Designing a minibinder against a bacterial protein adenylyltransferase

The site on this bacterial protein adenylyltransferase poses a problem of mixed chemistry. Its helices and loops present acidic side chains, amides, tyrosine rings and aliphatic groups close together. A binder has to cover the nonpolar surfaces while compensating any polar group from which it strips water.

The target sequence is: MNFDYEKNKDSDMNKDPFKEYLKESEPDKRSKGYAWSTAIGLQAVDGLKPSKYLIDTAIQNIEGKITIKEAQDIIDSYYEERPEASDGERTEEADKVSARIAGILSETAFSFSPNEYISIHRKLFQGIYKHAGKIRDYNITKKEWVLDGATVIYGSASELRATLEYDFSQEKSFSYKGLSMNDIIHHFAVFVSGLWQIHIFGEGNTRTTAVFFIKYLQSLGFSVTNDMFAENAWYFRNALVRANYTNLQKGIYETTEYLEVFLRNLLLNEKNELHNRNLHIRGLMK

The starting minibinder, 94 residues long, is: GEVEVTEEQLSPAEREFIRHVAPLAVRKGKYKAYQLYGAKHPELLDIKIRVFRNGKRLRIEYNNRFRIEVDGEERVVTRTIRFRTNEDGSLEAL

Backbone model:
């Protein structure tokens, strides 16, 4: 599977309605535009793409014609009435999860806890995965394009709950007072890549982590309103992978440097170029 | 099969790899200290590393020494974390 396309797969990205909503002077439309744009873009971390029907439904919500709950109900009803519309490319999953992420991002409520992280997964995947909101009890591997088909070492099934609780307790006690933005960005990179590396769920780890992390950043007072997740979700996944992979024979070492570039663009509105090719270990083995 | 090797018997690349894996070993060691003792803030004091070679594969033992607090008293405990390199060069936790 090839996730690093240099070409635009859509015929006209300049007419993307979400780009204009991010510039909208009306705060409600801008906020909804951000939530939907990010929700839809995040499907790319698993190679998924929502349908045009989902896009059109999102626009109705942004324009105030329907509520977020109504948008979610419209998508659910569409697939209930049309069993043949579900396909092998997981479009139904992409549509439903997009609407649910948009809902979560539209809410201000947030509690920094393991239960919140698990609850987000449940909300995103209830009725889609049998394991929604459940910590896995088996070990996993996942082939990664950026690693030329190799896998990260994920949390051991016997240690998942303890690892999660430990990471949260450490972050909860951490003080940002007096830190430079460079130090803060490095800390966030270590935190979010460590949380992701646990991979406490069978599926849906990256989308859950991204949603949780966005809400956490917002709860700390950071402005997370740009198009970074909307346009660079695949880079975000690859950066998380590169933060958690070391191979002796290939001379590859874990590094948060790529994730930190993403976070500088996200949090400081820098315009650093993000090229997935530069993260791929094959270029380093040359 | 396996033979324990000294630091001098390791190549510079092997020594660098072992250093780069150490943070993962420390993180797993801290999880174990939390599980066993309830230690929420173990302080790493040092790491003693033992390396075993079998052909191209290495088995690496990280003996992490932590200062912890148990029942109001400071203690020093060791948590050993073990890895092995696979034939494809990937790292496996043991």

All structures and binding outcomes here come from computation, and none has been measured.

The starting binder relies mainly on its first helix. One end lies against the target loop that carries L248 and Y253, and the other against the target helix that carries A162, Y166 and D167. The binder's fourth strand reaches target I153 and N247. Each candidate is made from the best design so far, called the current lead, and is compared with it.

The first candidate carries K30→Y in the binder's first helix, where the lysine rests against target Y166. Set against the current lead, it is predicted to be equivalent. The tyrosine rests on the same ring, which suggests that either side chain supplies adequate surface there. K30 stays.

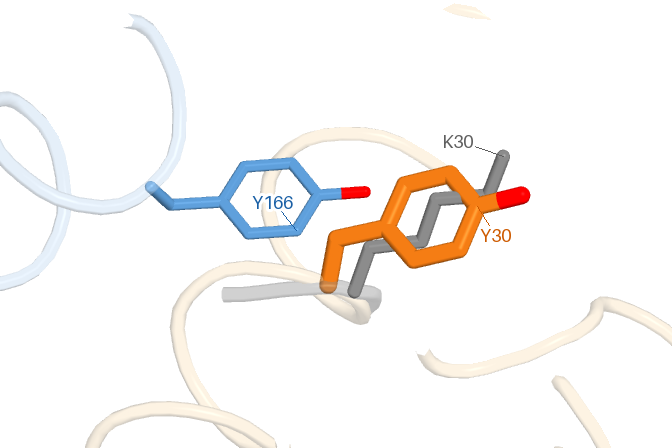
K30→Y beside target Y166, with the old side chain in gray, the new one in orange and the target in blue. Dashes in these pictures mark polar contacts in a single prediction; some don't hold up in repeat predictions, and the text doesn't count them.

Consider L91→Y on the binder's fourth strand, where the leucine contacts target I153. This substitution tends to worsen predicted binding. The model cannot place the candidate reliably, so there are no new contacts to interpret. A larger, rigid ring may fit poorly where the leucine sits, and L91 is retained.

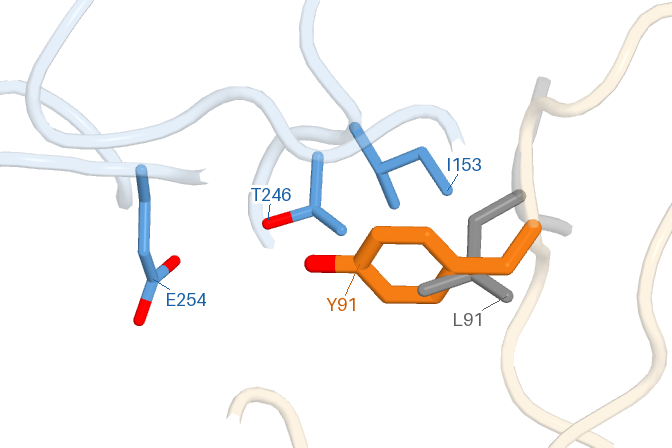
L91→Y with target I153, T246 and E254.

Q35→F replaces a glutamine of the binder helix that lies against target A162. Modeling suggests that the binder keeps about the same affinity. The phenylalanine also lies against A162 and finds no additional partner, so the current lead is unchanged.

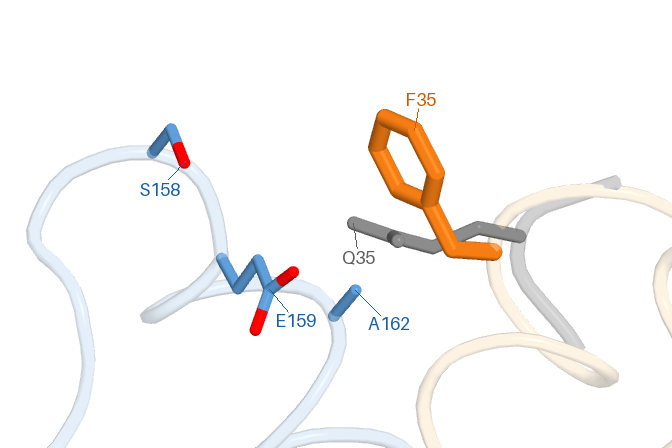
Q35→F with target S158, E159 and A162.

R27→H alters a well-connected residue of the binder helix. The arginine forms a salt bridge with target D167, sits against G194, and hydrogen bonds to Q197 and the G194 backbone. Relative to the current lead, the prediction is worse, and no dependable arrangement of the complex emerges. Histidine is shorter and mostly neutral, so it probably cannot sustain that polar network. R27 stays.

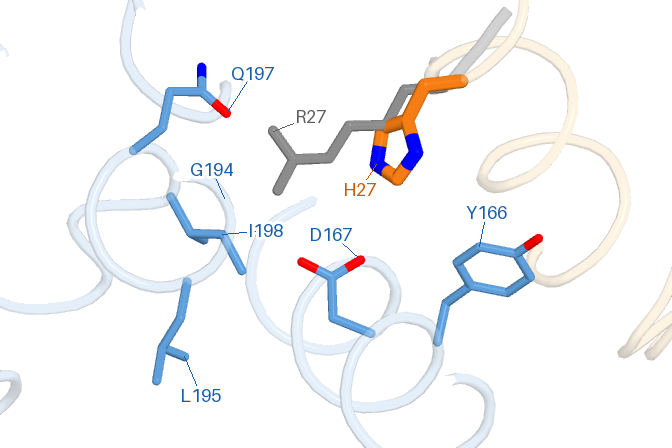
R27→H, laid onto the earlier design's pose, with target Y166, D167, G194, L195, Q197 and I198.

Now take H20→R together with L24→K, one turn apart on the binder helix. H20 leans on target Y253, while L24 has no persistent partner. The pair improves predicted binding, and this candidate becomes the current lead. R20 still leans on Y253, and K24 forms a salt bridge with target E254. Elsewhere, binder E16, R27 and L91 lose their packing against target Y253, G194 and I153, respectively. The new charge pair is a plausible source of the gain, but neither substitution is tested alone, so neither can take the credit.

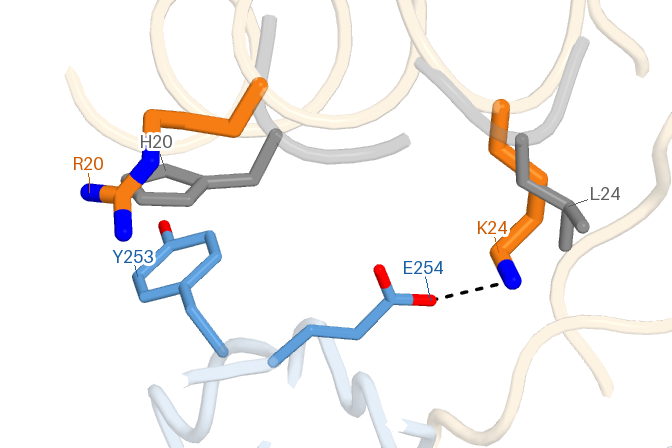
H20→R and L24→K with target Y253 and E254.

F17→V shrinks a side chain of the binder helix that covers target T246 and L248. In the model, the binder loses affinity, and its position on the target becomes uncertain. Valine probably cannot span the loop surface that the ring covers, and its branching near the backbone also suits a helix poorly. F17 is kept.

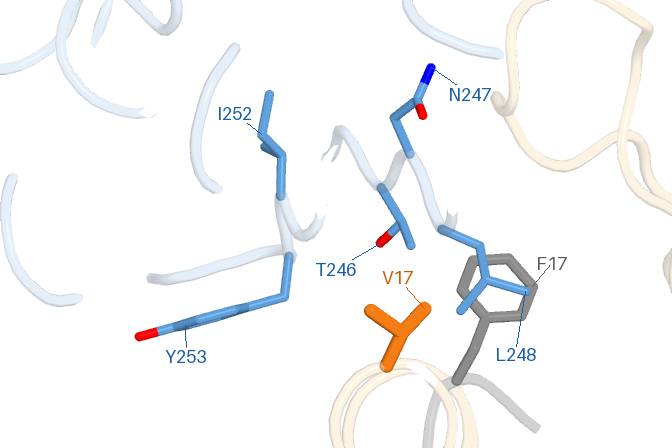
F17→V with target T246, N247, L248, I252 and Y253.

L91→M revisits the binder's fourth strand, where the leucine now only grazes target I153 and T246. The computed comparison with the current lead comes out about even. Methionine settles against I153, so a flexible nonpolar chain seems acceptable where tyrosine fares worse. With no clear gain, L91 remains.

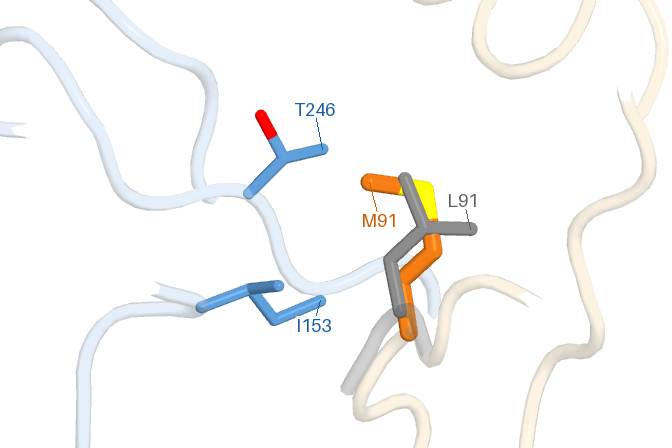
L91→M with target I153 and T246.

Consider E16→W, at a position in the binder helix that makes only glancing contact with target Y253. Predicted binding weakens. No trustworthy pose is obtained, and the contacts do not explain the loss. A nearby tyrosine is evidently no guarantee that an added aromatic ring will help. E16 stays.

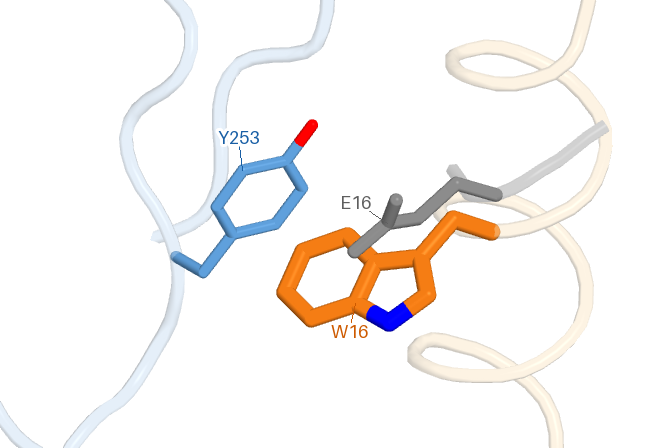
E16→W with target Y253.

Q35→F is next made in the lead that contains R20 and K24. Here the binder's glutamine touches target A162 and hydrogen bonds to the backbone of S158. Modeling suggests that the binder gains affinity, and the substitution is carried forward. F35 keeps the A162 contact without the hydrogen bond, and binder L91 regains its packing against target I153. The ring may bury the small alanine surface more effectively, but the same substitution is neutral in the starting design, and the local contacts do not explain the difference. The predicted value of a substitution can depend on the rest of the sequence.

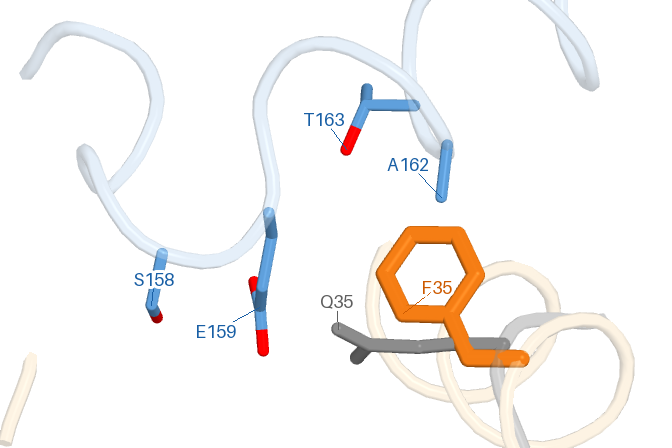
Q35→F with target S158, E159, A162 and T163.

R20→V removes the binder arginine that lies along target Y253. Against the current lead, the prediction is far worse, with no reliable placement of the binder. Both histidine and arginine offer a flat group that can reach a tyrosine ring, and valine probably lacks the necessary shape and length. R20 is retained.

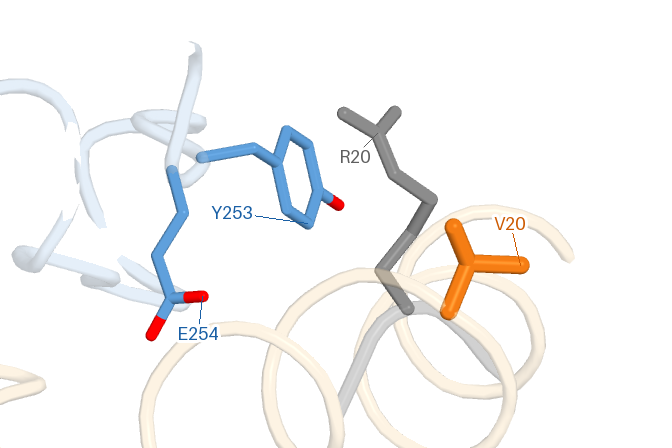
R20→V, laid onto the earlier design's pose, with target Y253 and E254.

Take Y31→R in the binder helix, where the tyrosine sits against target T163, Y166 and D167 and hydrogen bonds to D167. This substitution greatly improves predicted binding and gives a new current lead. R31 preserves the packing with T163 and Y166, forms a salt bridge with D167, and hydrogen bonds to target Q197 and the G194 backbone. The likely reason is that arginine serves both kinds of chemistry here. Its hydrocarbon stem covers surface, while its charged tip donates hydrogen bonds to a cluster of acceptors.

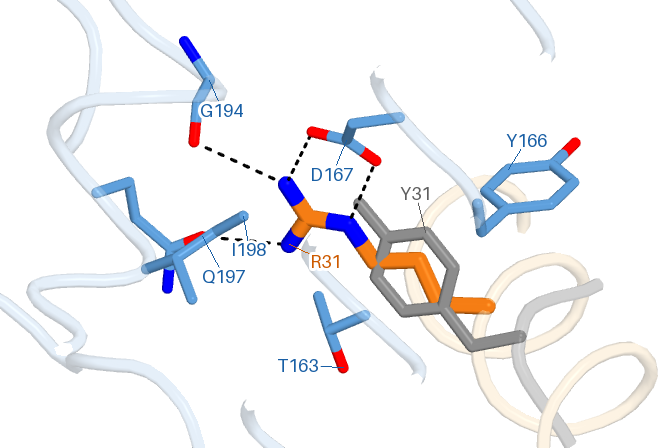
Y31→R with target T163, Y166, D167, G194, Q197 and I198.

K28→F changes a lysine of the binder helix that has no lasting contact with the target. The modeled affinity rises, and F28 joins the current lead. The ring fits against target I153 and Q197, probably burying surface that the mobile, charged lysine leaves open. A position with no partner can thus still be within reach of the target.

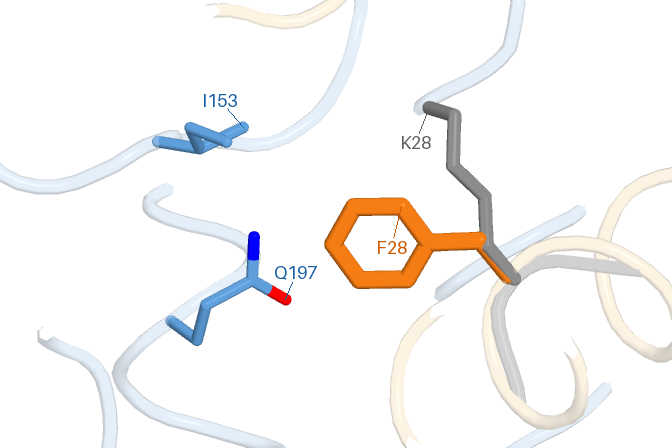
K28→F with target I153 and Q197.

A93→I enlarges a residue of the binder's fourth strand that already touches target I153. Compared with the current lead, the candidate is predicted to bind about equally well. Isoleucine meets the same partner and no other, so the extra bulk appears to add little. A93 stays.

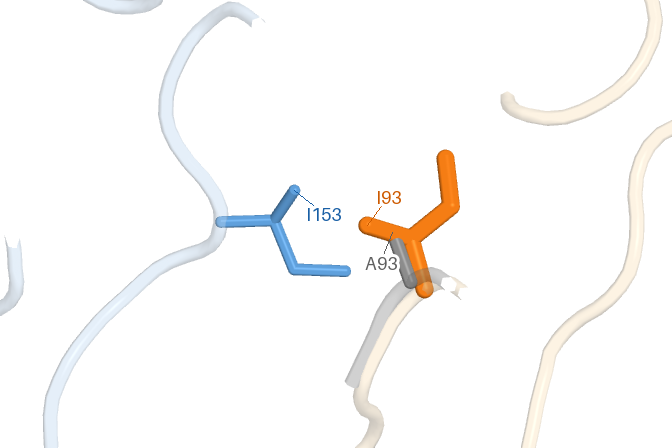
A93→I with target I153.

Consider G89→N on the same binder strand, where the glycine shares a hydrogen bond with target L248, backbone to backbone. The expected effect is weaker binding. The asparagine loses that bond and only brushes target N247. Glycine permits backbone angles and close approaches that other residues resist, and this position may need that freedom. G89 is kept.

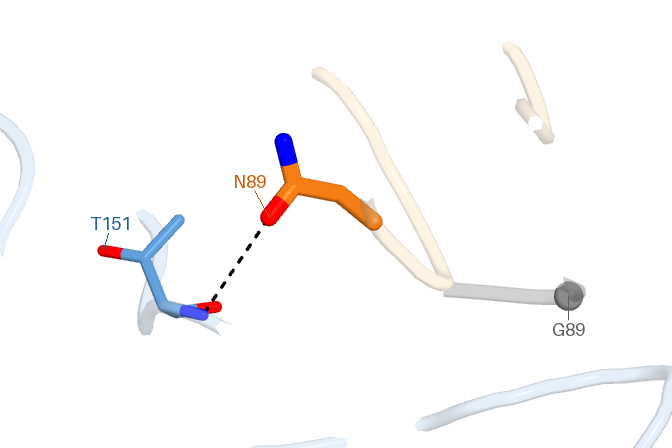
G89→N, with the old binder laid onto the new pose and target T151 drawn.

Another candidate combines G89→E with L91→Y. In the current lead, binder G89 bonds to the backbone of target L248, and L91 contacts target I153. Modeling suggests a large loss of affinity. E89 merely skims target I153, T246 and N247, and Y91 hardly reaches I153. Binder E14 also loses contact with L248, and binder F28 and F83 with I153, which suggests that this whole side of the interface loosens. The loss cannot be divided between the substitutions, although L91→Y alone is unfavorable in the starting design. Neither is adopted.

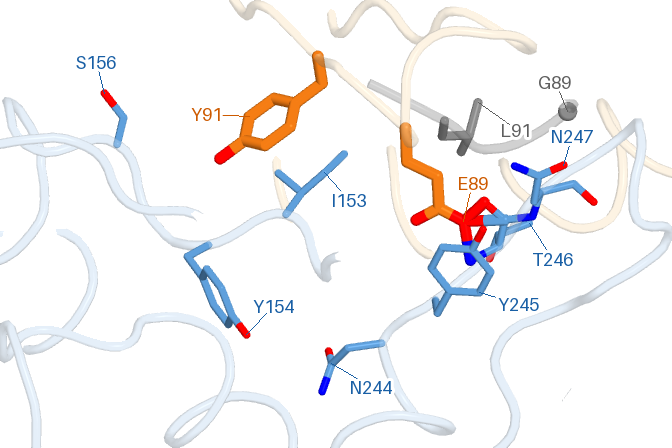
G89→E and L91→Y, with the old binder laid onto the new pose, near target residues including I153, T246 and N247.

G89→D puts an aspartate in place of the same binder glycine, the backbone partner of target L248. Set against the current lead, it is predicted to be far worse. Yet D89 keeps the backbone hydrogen bond and adds packing against target L248 and Q249, so the contacts do not account for the result. Backbone strain or the cost of partly burying a polar side chain would be consistent with all the replacements tried here. G89 remains.

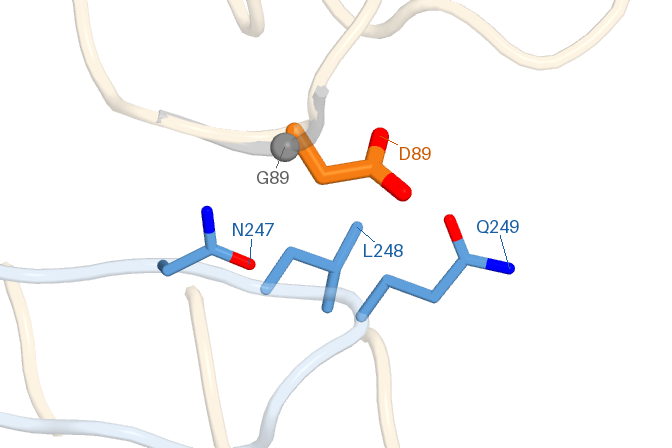
G89→D with target N247, L248 and Q249.

The best design overall carries H20→R, L24→K, K28→F, Y31→R and Q35→F. It is predicted to bind far better than the starting design, and its interface is modeled with confidence.

Its sequence is: GEVEVTEEQLSPAEREFIRRVAPKAVRFGKRKAYFLYGAKHPELLDIKIRVFRNGKRLRIEYNNRFRIEVDGEERVVTRTIRFRTNEDGSLEAL

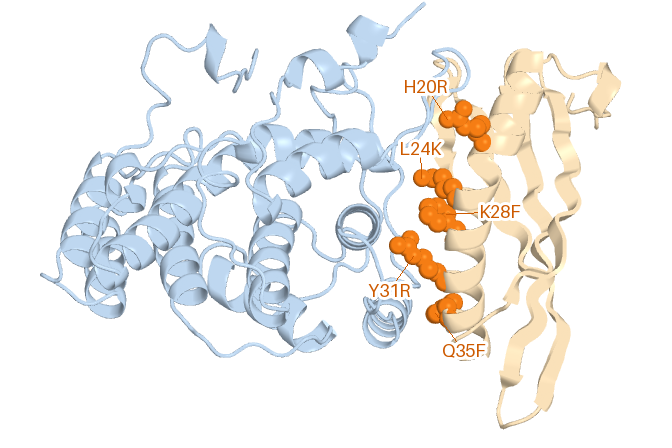
The whole final complex, with the target in pale blue, the binder in pale orange and the side chains that differ from the start as orange spheres.

For this target, the predictions favor a binder helix that meets the acidic groups with long, positively charged side chains. The clearest case is binder R31, which engages target D167, Q197 and the G194 backbone. Those are the starting partners of binder R27, which in the final design joins K24 in pairing with target E254. Binder K32 likewise pairs with target E159.

Around these charges, the predictions favor broad side chains that cover target surface: binder F17 on the loop around L248, R20 on Y253, F28 on I153 and Q197, and F35 on E159 and A162, the last helping only in the later background. On the binder's fourth strand they favor glycine at 89, bonded to the backbone of target L248, and leucine or methionine at 91, beside target I153. Binder positions 30 and 93 accept the larger residues tried without benefit. The changes to avoid, according to the models, are valine at binder position 17 or 20, histidine at 27, tryptophan at 16, tyrosine at 91, and asparagine or an acidic side chain at 89.